Designing a minibinder against a bacterial ChrR-like cupin

The binder covers a patch of loops and strands rich in proline, glycine and valine, with a few charged and aromatic side chains among them. This surface belongs to a bacterial ChrR-like cupin domain-containing protein, and the binder is a 71-residue chain with three helices.

Target sequence: MSREFKFPESIAEWKPAPHLPPGVDEIILYRDENSGTYARILRIAPGFPGGEKPLKHDFDEVVYIAQGGAVDVLTKKPYPAGTFASFPAGLEHGPLAAPVGAIFLEFRHYRAKPQN

Starting binder: MSDFEFIIKGYGNIEEIIKRVKKEKKLVEEILKEAKKQDPEEGKEDIAVLKFMLKEQKKLLKELKKMKKKQ

Predicted starting complex, target first:
Amino acid sequence: MSREFKFPESIAEWKPAPHLPPGVDEIILYRDENSGTYARILRIAPGFPGGEKPLKHDFDEVVYIAQGGAVDVLTKKPYPAGTFASFPAGLEHGPLAAPVGAIFLEFRHYRAKPQN
Amino acid sequence: MSDFEFIIKGYGNIEEIIKRVKKEKKLVEEILKEAKKQDPEEGKEDIAVLKFMLKEQKKLLKELKKMKKKQ
């Protein structure tokens, strides 16, 4: 593991984030193949509409808004850069629009890896 | 290099970005209007964030239209 700080673009090209609508790109920063835990940077284009249905997933997620901002489409609550959210496995949240675009730092964590 | 050129390369179509930003600007305007009507003191922090977003969207649309002329 390197001690150096790096730009995300130095380790990978931006690619469309899987399972998300157009307008969201990702670079994976770190992935642990054994646990499935990972971190990524999301690049969200200005005007990204979010979606119509809340999200729910089987992992814990922490999202930090590094740039831009977000609006929760269902609650109409705005969130500026510098804020974060923690979405435990099973919790409905979002969807999030990005009226001015956004850069998210996202961590995914699985509490216990299934045996078998 | 401009941050906007980076974002537009990600989508590949400047007209689509302008369209999406305009649509989201209308949504932000609607949310802001409603927040001011219900309880402007209780929603004070949200109102400030929404006003900031509108200011940035106006600036962004101005820059995007300039970039479209260069195409």

All structures and effects on binding described here are computed, not measured. Each mutant is compared with the parent sequence, meaning the best design so far.

1. What do V28M and D46F do? Binder V28 rests on target P99, while D46 lies against target K77 and P78 and forms a salt bridge with the lysine. Prediction: The mutant is a far poorer predicted binder. It cannot be placed reliably on the target, so its contacts are unknown. One or both larger side chains may fit badly.

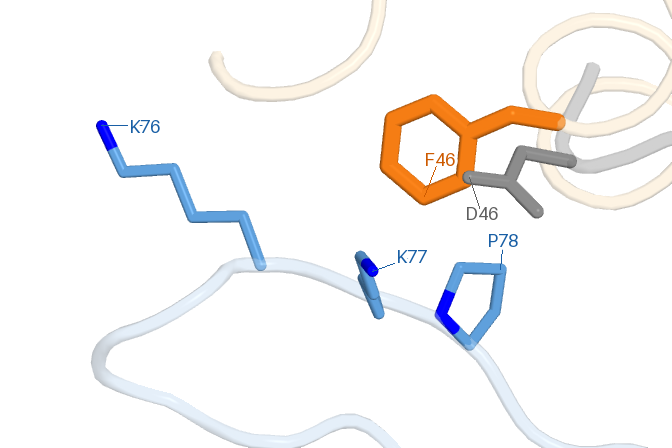
Binder mutation D46F, with the old side chain in gray, the new one in orange, and target K76, K77 and P78 in blue. The close-ups each come from a single predicted structure, whose polar contacts are dashed; the text follows the consensus of the predictions, so the two can differ.

2. How do I7A and N13S affect binding? In the binder's first helix, I7 touches target P46, whereas loop residue N13 has no lasting contact. Prediction: Modelled binding is about the same, and the parent sequence stays. A7 only grazes target R43 and S13 remains free, which suggests that the isoleucine contributes little in this design.

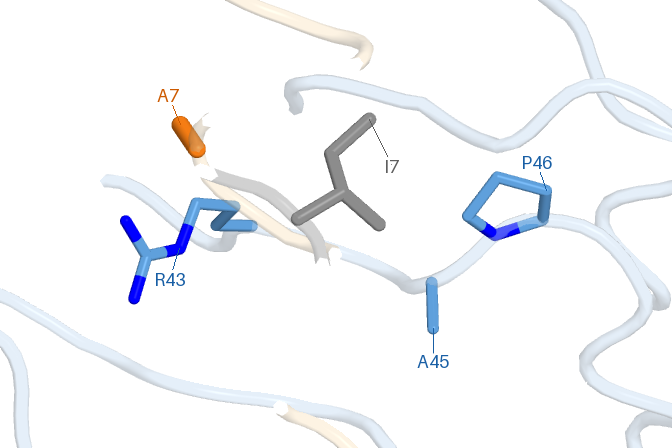
Binder mutation I7A beside target R43, A45 and P46.

3. What happens with V49L and L50Y? Both original residues sit in the third helix against target P78, and V49 also meets target P80. Prediction: This mutant is predicted to bind more weakly. L49 adds target Y79, and Y50 reaches target V71 and hydrogen-bonds to the K76 backbone. However, binder E24 loses target P99 and binder M53 loses target A70, so the new side chains may unsettle neighbouring packing.

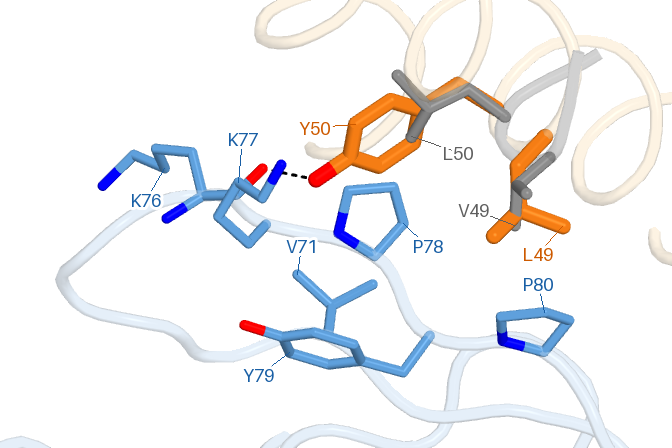
Binder mutations V49L and L50Y with target V71, K76, P78, Y79 and P80.

4. What follows from R20K and M53A? R20, in the second helix, touches target G47, and M53, in the third, spans target G69, A70, V71, P99 and V100. Prediction: The mutant is expected to bind much more weakly. A53 retains only target P99, K20 brushes target P46, and the binder shifts, bringing its first helix against target Q67. Alanine probably leaves a nonpolar patch uncovered, though R20K may share the blame.

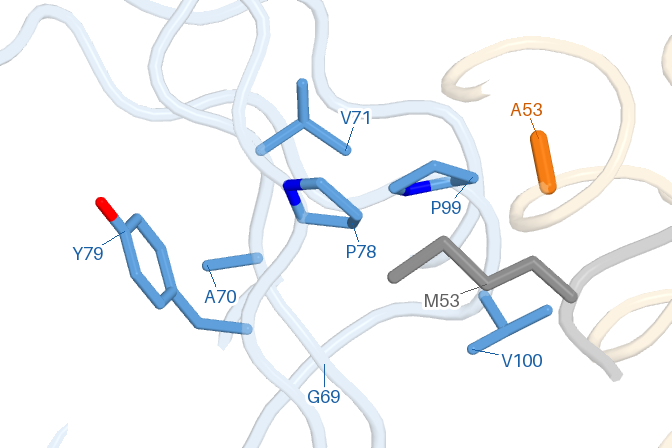
Binder mutation M53A among target G69, A70, V71, P99 and V100.

5. How does the pair L50M and L60F fare? These third-helix leucines lie on target P78 and P46, respectively. Prediction: The result is a much poorer predicted binder. Both replacements keep their proline partners, while binder Y11 gains a hydrogen bond to the target F48 backbone and binder R20 leaves target G47. These modest changes do not explain so large a drop.

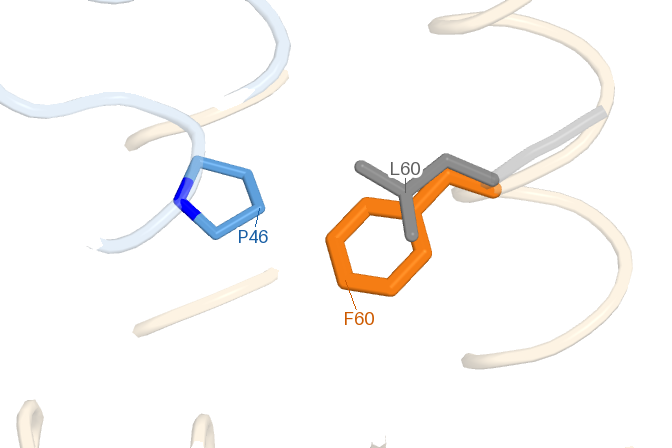
Binder mutation L60F next to target P46.

6. What about R20F and M53H? In the parent sequence, R20 meets target G47 and M53 covers the patch around target V71, P99 and V100. Prediction: Far weaker binding is predicted, and no dependable bound arrangement emerges. Polar histidine may suit that nonpolar patch poorly, but its effect cannot be separated from the loss of arginine.

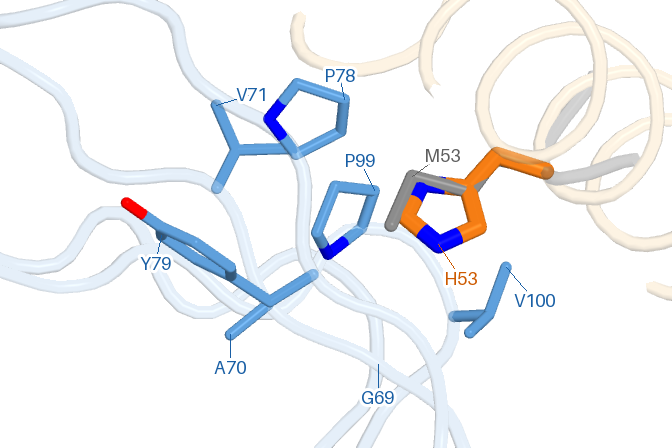
Binder mutation M53H with target G69, V71, P99 and V100.

7. Do I31M and E56S change anything? Second-helix I31 contacts target K76, and third-helix E56 contacts target V100. Prediction: Together they make a poorer predicted binder. M31 keeps target K76 and adds V71, while S56 still touches target V100, so the contacts offer no clear reason.

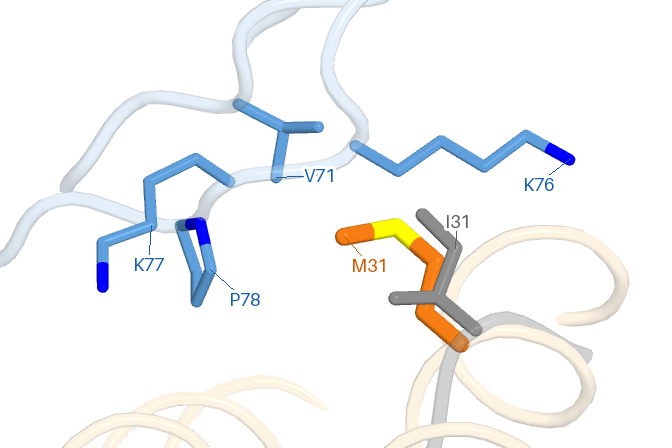
Binder mutation I31M near target V71 and K76.

8. What is the effect of E24A and M53F? Second-helix E24 lies against target G47, P49 and P99, and binder M53 against target G69, A70, V71, P99 and V100. Prediction: The mutant is predicted to bind more tightly and becomes the parent sequence. F53 keeps those partners except A70, while A24 only skims target G47 and P99. A rigid ring may cover the nonpolar patch better, and removing a charge beside the prolines may also help.

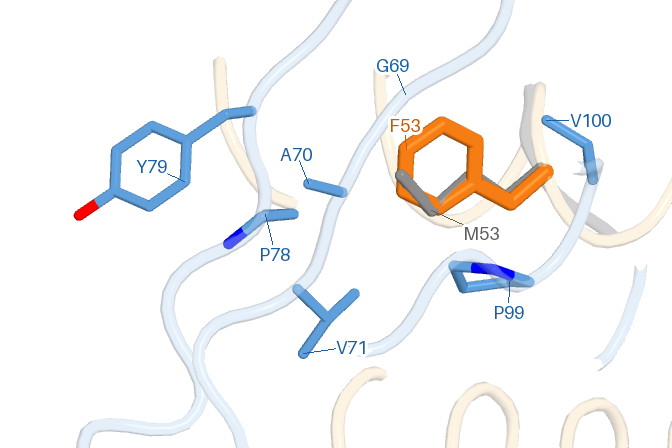
Binder mutation M53F among target G69, V71, P99 and V100.

9. What comes of S2R and V49I? S2, near the binder's N-terminus, has no regular partner, and V49 sits on target P78 and P80. Prediction: This is a better predicted binder, and both mutations are carried forward. R2 forms a salt bridge with target E9, and its backbone hydrogen-bonds to target Q67. I49 keeps both prolines. Binder M1 also meets Q67, and the backbone of binder F6 bonds to target R43. Anchoring the N-terminus plausibly helps, although isoleucine may contribute too.

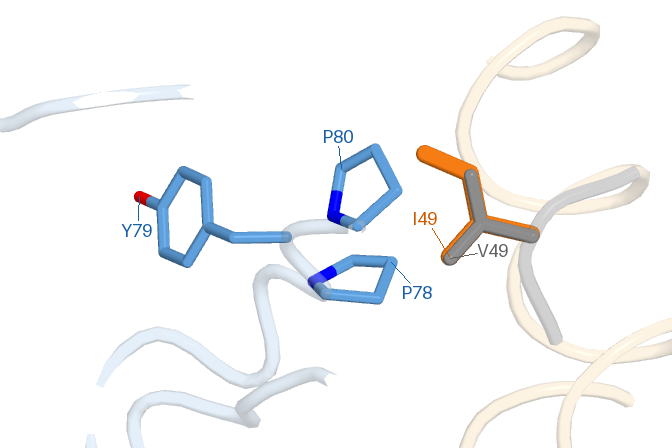
Binder mutation V49I beside target P78, Y79 and P80.

10. How do F6Y and E56F fare? First-helix F6 nestles against target W14, R43 and I103, with a backbone hydrogen bond to R43, and binder E56 touches target V100. Prediction: The mutant is predicted to bind more weakly. Y6 keeps target I103 but trades W14 and R43 for a hydrogen bond to target E9, while F56 stays on V100. The hydroxyl may draw the ring out of place, and F56 may crowd binder L60, which loses target V100.

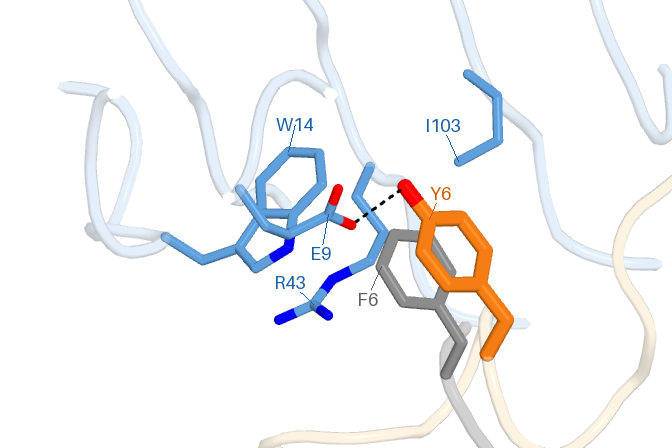
Binder mutation F6Y with target E9, W14, R43 and I103.

11. What do V21A and I49R do? Second-helix V21 rests on target P46, and binder I49 on target P78 and P80. Prediction: Weaker binding is expected. A21 merely brushes target G47, while R49 keeps both prolines and hydrogen-bonds to the P78 backbone. Binder F53 gains target P78 but loses P99, and binder E56 loses target V100. The lost packing seems to outweigh the new bond.

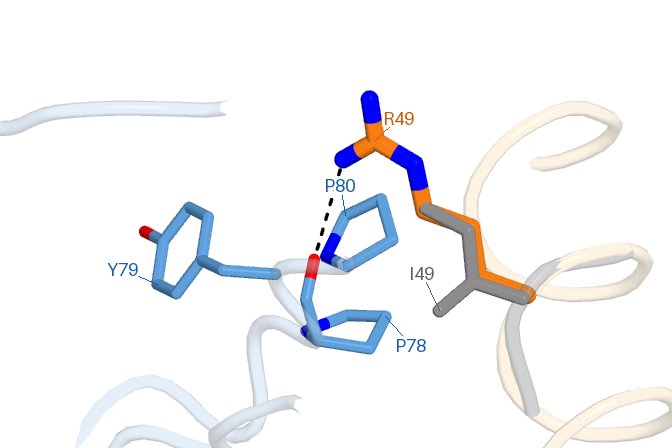
Binder mutation I49R near target P78, Y79 and P80.

12. What happens with D46S and L60I? Binder D46 touches target P78 and forms the salt bridge with K77, and binder L60 now meets target P46 and V100. Prediction: The mutant is predicted to bind more tightly and takes over as the parent sequence. S46 keeps only P78, I60 keeps both partners, and binder F53 gains target P78. The salt bridge appears dispensable, and either mutation may let the third helix settle better.

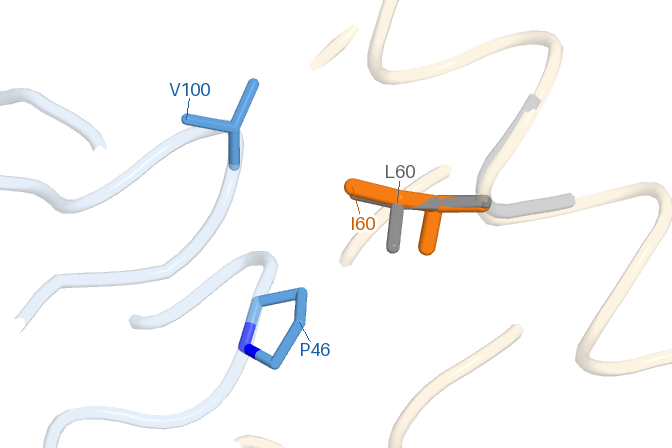
Binder mutation L60I with target P46 and V100.

13. How do F6P and R20H affect binding? Binder F6 engages target W14, R43 and I103. Binder R20 now lies along target G47 and P49 and hydrogen-bonds to the P22 backbone. Prediction: They give a far poorer predicted binder. P6 hardly reaches R43, and H20 retains only G47. Proline lacks the aromatic surface and may distort the first helix, while histidine is probably too short for arginine's hydrogen bond.

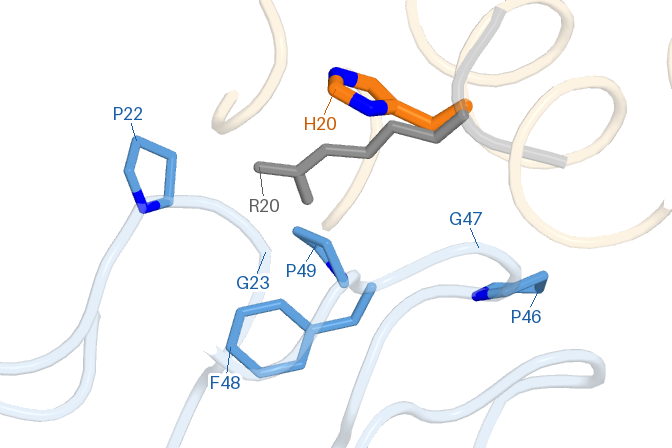
Binder mutation R20H beside target P22, G47 and P49.

14. What about E15D and L27W? Neither of these second-helix positions has a consistent target contact. Prediction: Computed binding is essentially unchanged, so neither mutation is kept. D15 remains uninvolved, whereas W27 reaches target V71, V73, K76 and A97. The contacts do not reveal why this wider coverage brings no gain.

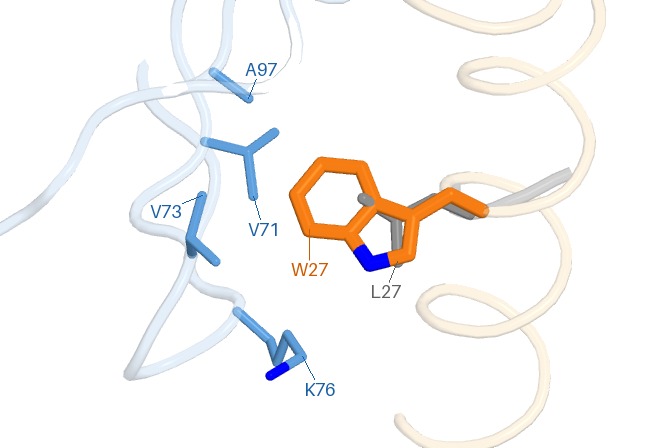
Binder mutation L27W among target V71, V73, K76 and A97.

15. What follows from R20H and Q57A? Binder R20 bonds to the target P22 backbone and touches G47 and P49. Third-helix Q57 lies on target P99 and hydrogen-bonds to its backbone. Prediction: This mutant is expected to bind more weakly. H20 keeps only G47, A57 grazes target V100, and binder F53 loses target P99. The two missing hydrogen bonds are a likely cause.

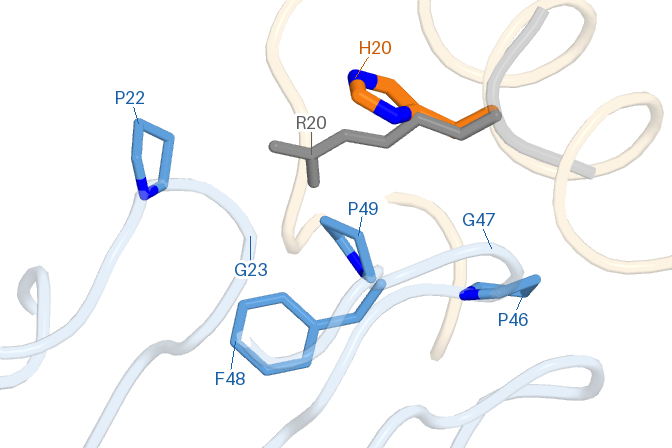
Binder mutation R20H with target P22, G23, G47 and P49.

16. What is the effect of M1L and F53P? Binder M1 touches target Q67, and F53 covers target G69, V71, P78, P99 and V100. Prediction: The pair yields a poorer predicted binder. L1 holds on to Q67, but P53 makes only faint contact with V100. Losing the ring is the likelier cause, and proline may also kink the third helix.

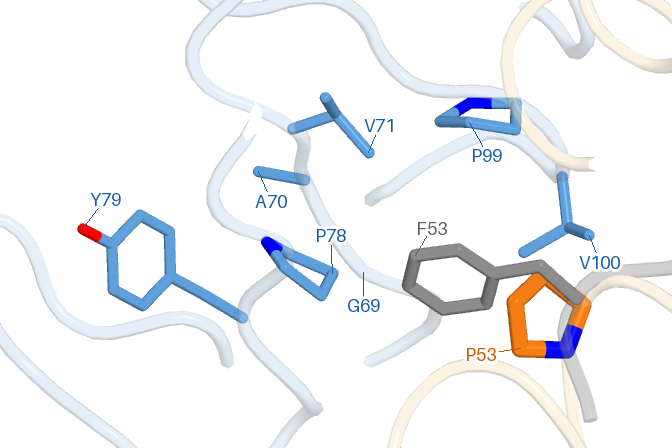
Binder mutation F53P among target G69, V71, P78, P99 and V100.

17. What comes of I49L and Q57A? Binder I49 sits on target P78 and P80, and Q57 touches target P99 and bonds to its backbone. Prediction: The mutant is predicted to bind more weakly. L49 adds target Y79, but A57 only skims target V100, and binder F53 again loses P99. Both mutants containing Q57A fall behind, which suggests that the glutamine matters, though it is never changed alone.

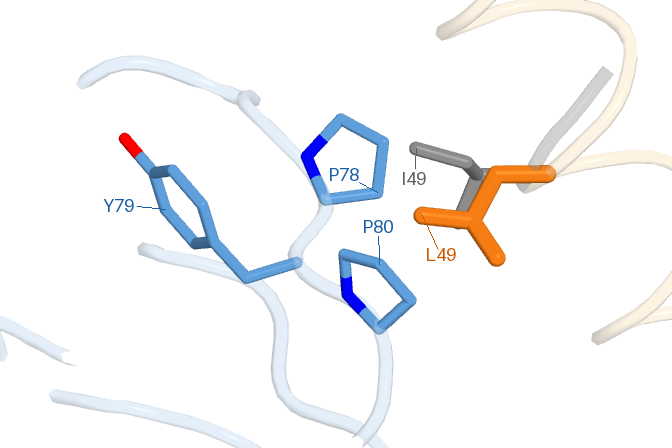
Binder mutation I49L beside target P78, Y79 and P80.

Mutant 12 is the best design overall. It carries S2R, E24A, D46S, V49I, M53F and L60I, has a confidently modelled interface, and is predicted to bind far more tightly than the starting binder.

Final binder: MRDFEFIIKGYGNIEEIIKRVKKAKKLVEEILKEAKKQDPEEGKESIAILKFFLKEQKKILKELKKMKKKQ

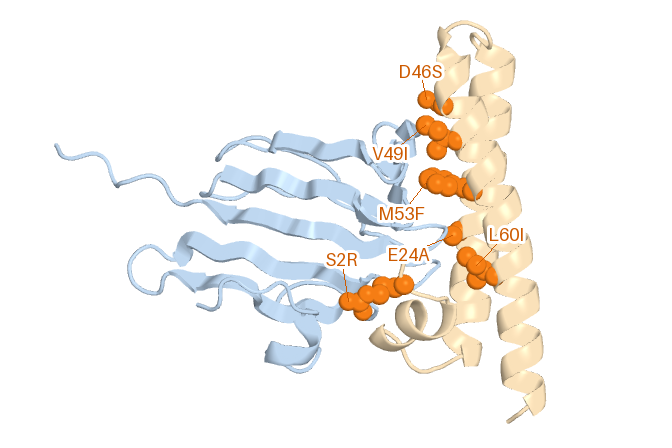
The whole final complex, with the target in pale blue, the binder in pale orange, and side chains that differ from the start as orange spheres.

What does this target want from a binder? Because the mutations come in pairs, preferences at single positions are inferences. The predictions favor a large nonpolar side chain at binder position 53, with phenylalanine covering target V71, P78, P99 and V100. Around it they favor branched aliphatic residues against the target's prolines, as with binder V21, I49, L50 and I60, and small residues at binder positions 24 and 46.

They also favor keeping binder F6 against target W14, R43 and I103, along with long polar side chains that reach specific partners: binder R2 to target E9, and binder R20 and Q57 to the backbones of target P22 and P99.

The predictions argue against proline at binder position 6 or 53, alanine or histidine at 53, and replacing R20 or Q57. Mutants with new aromatic rings at binder position 46, 50, 56 or 60 are also poorer predicted binders, and simply touching more of the target does not ensure a gain.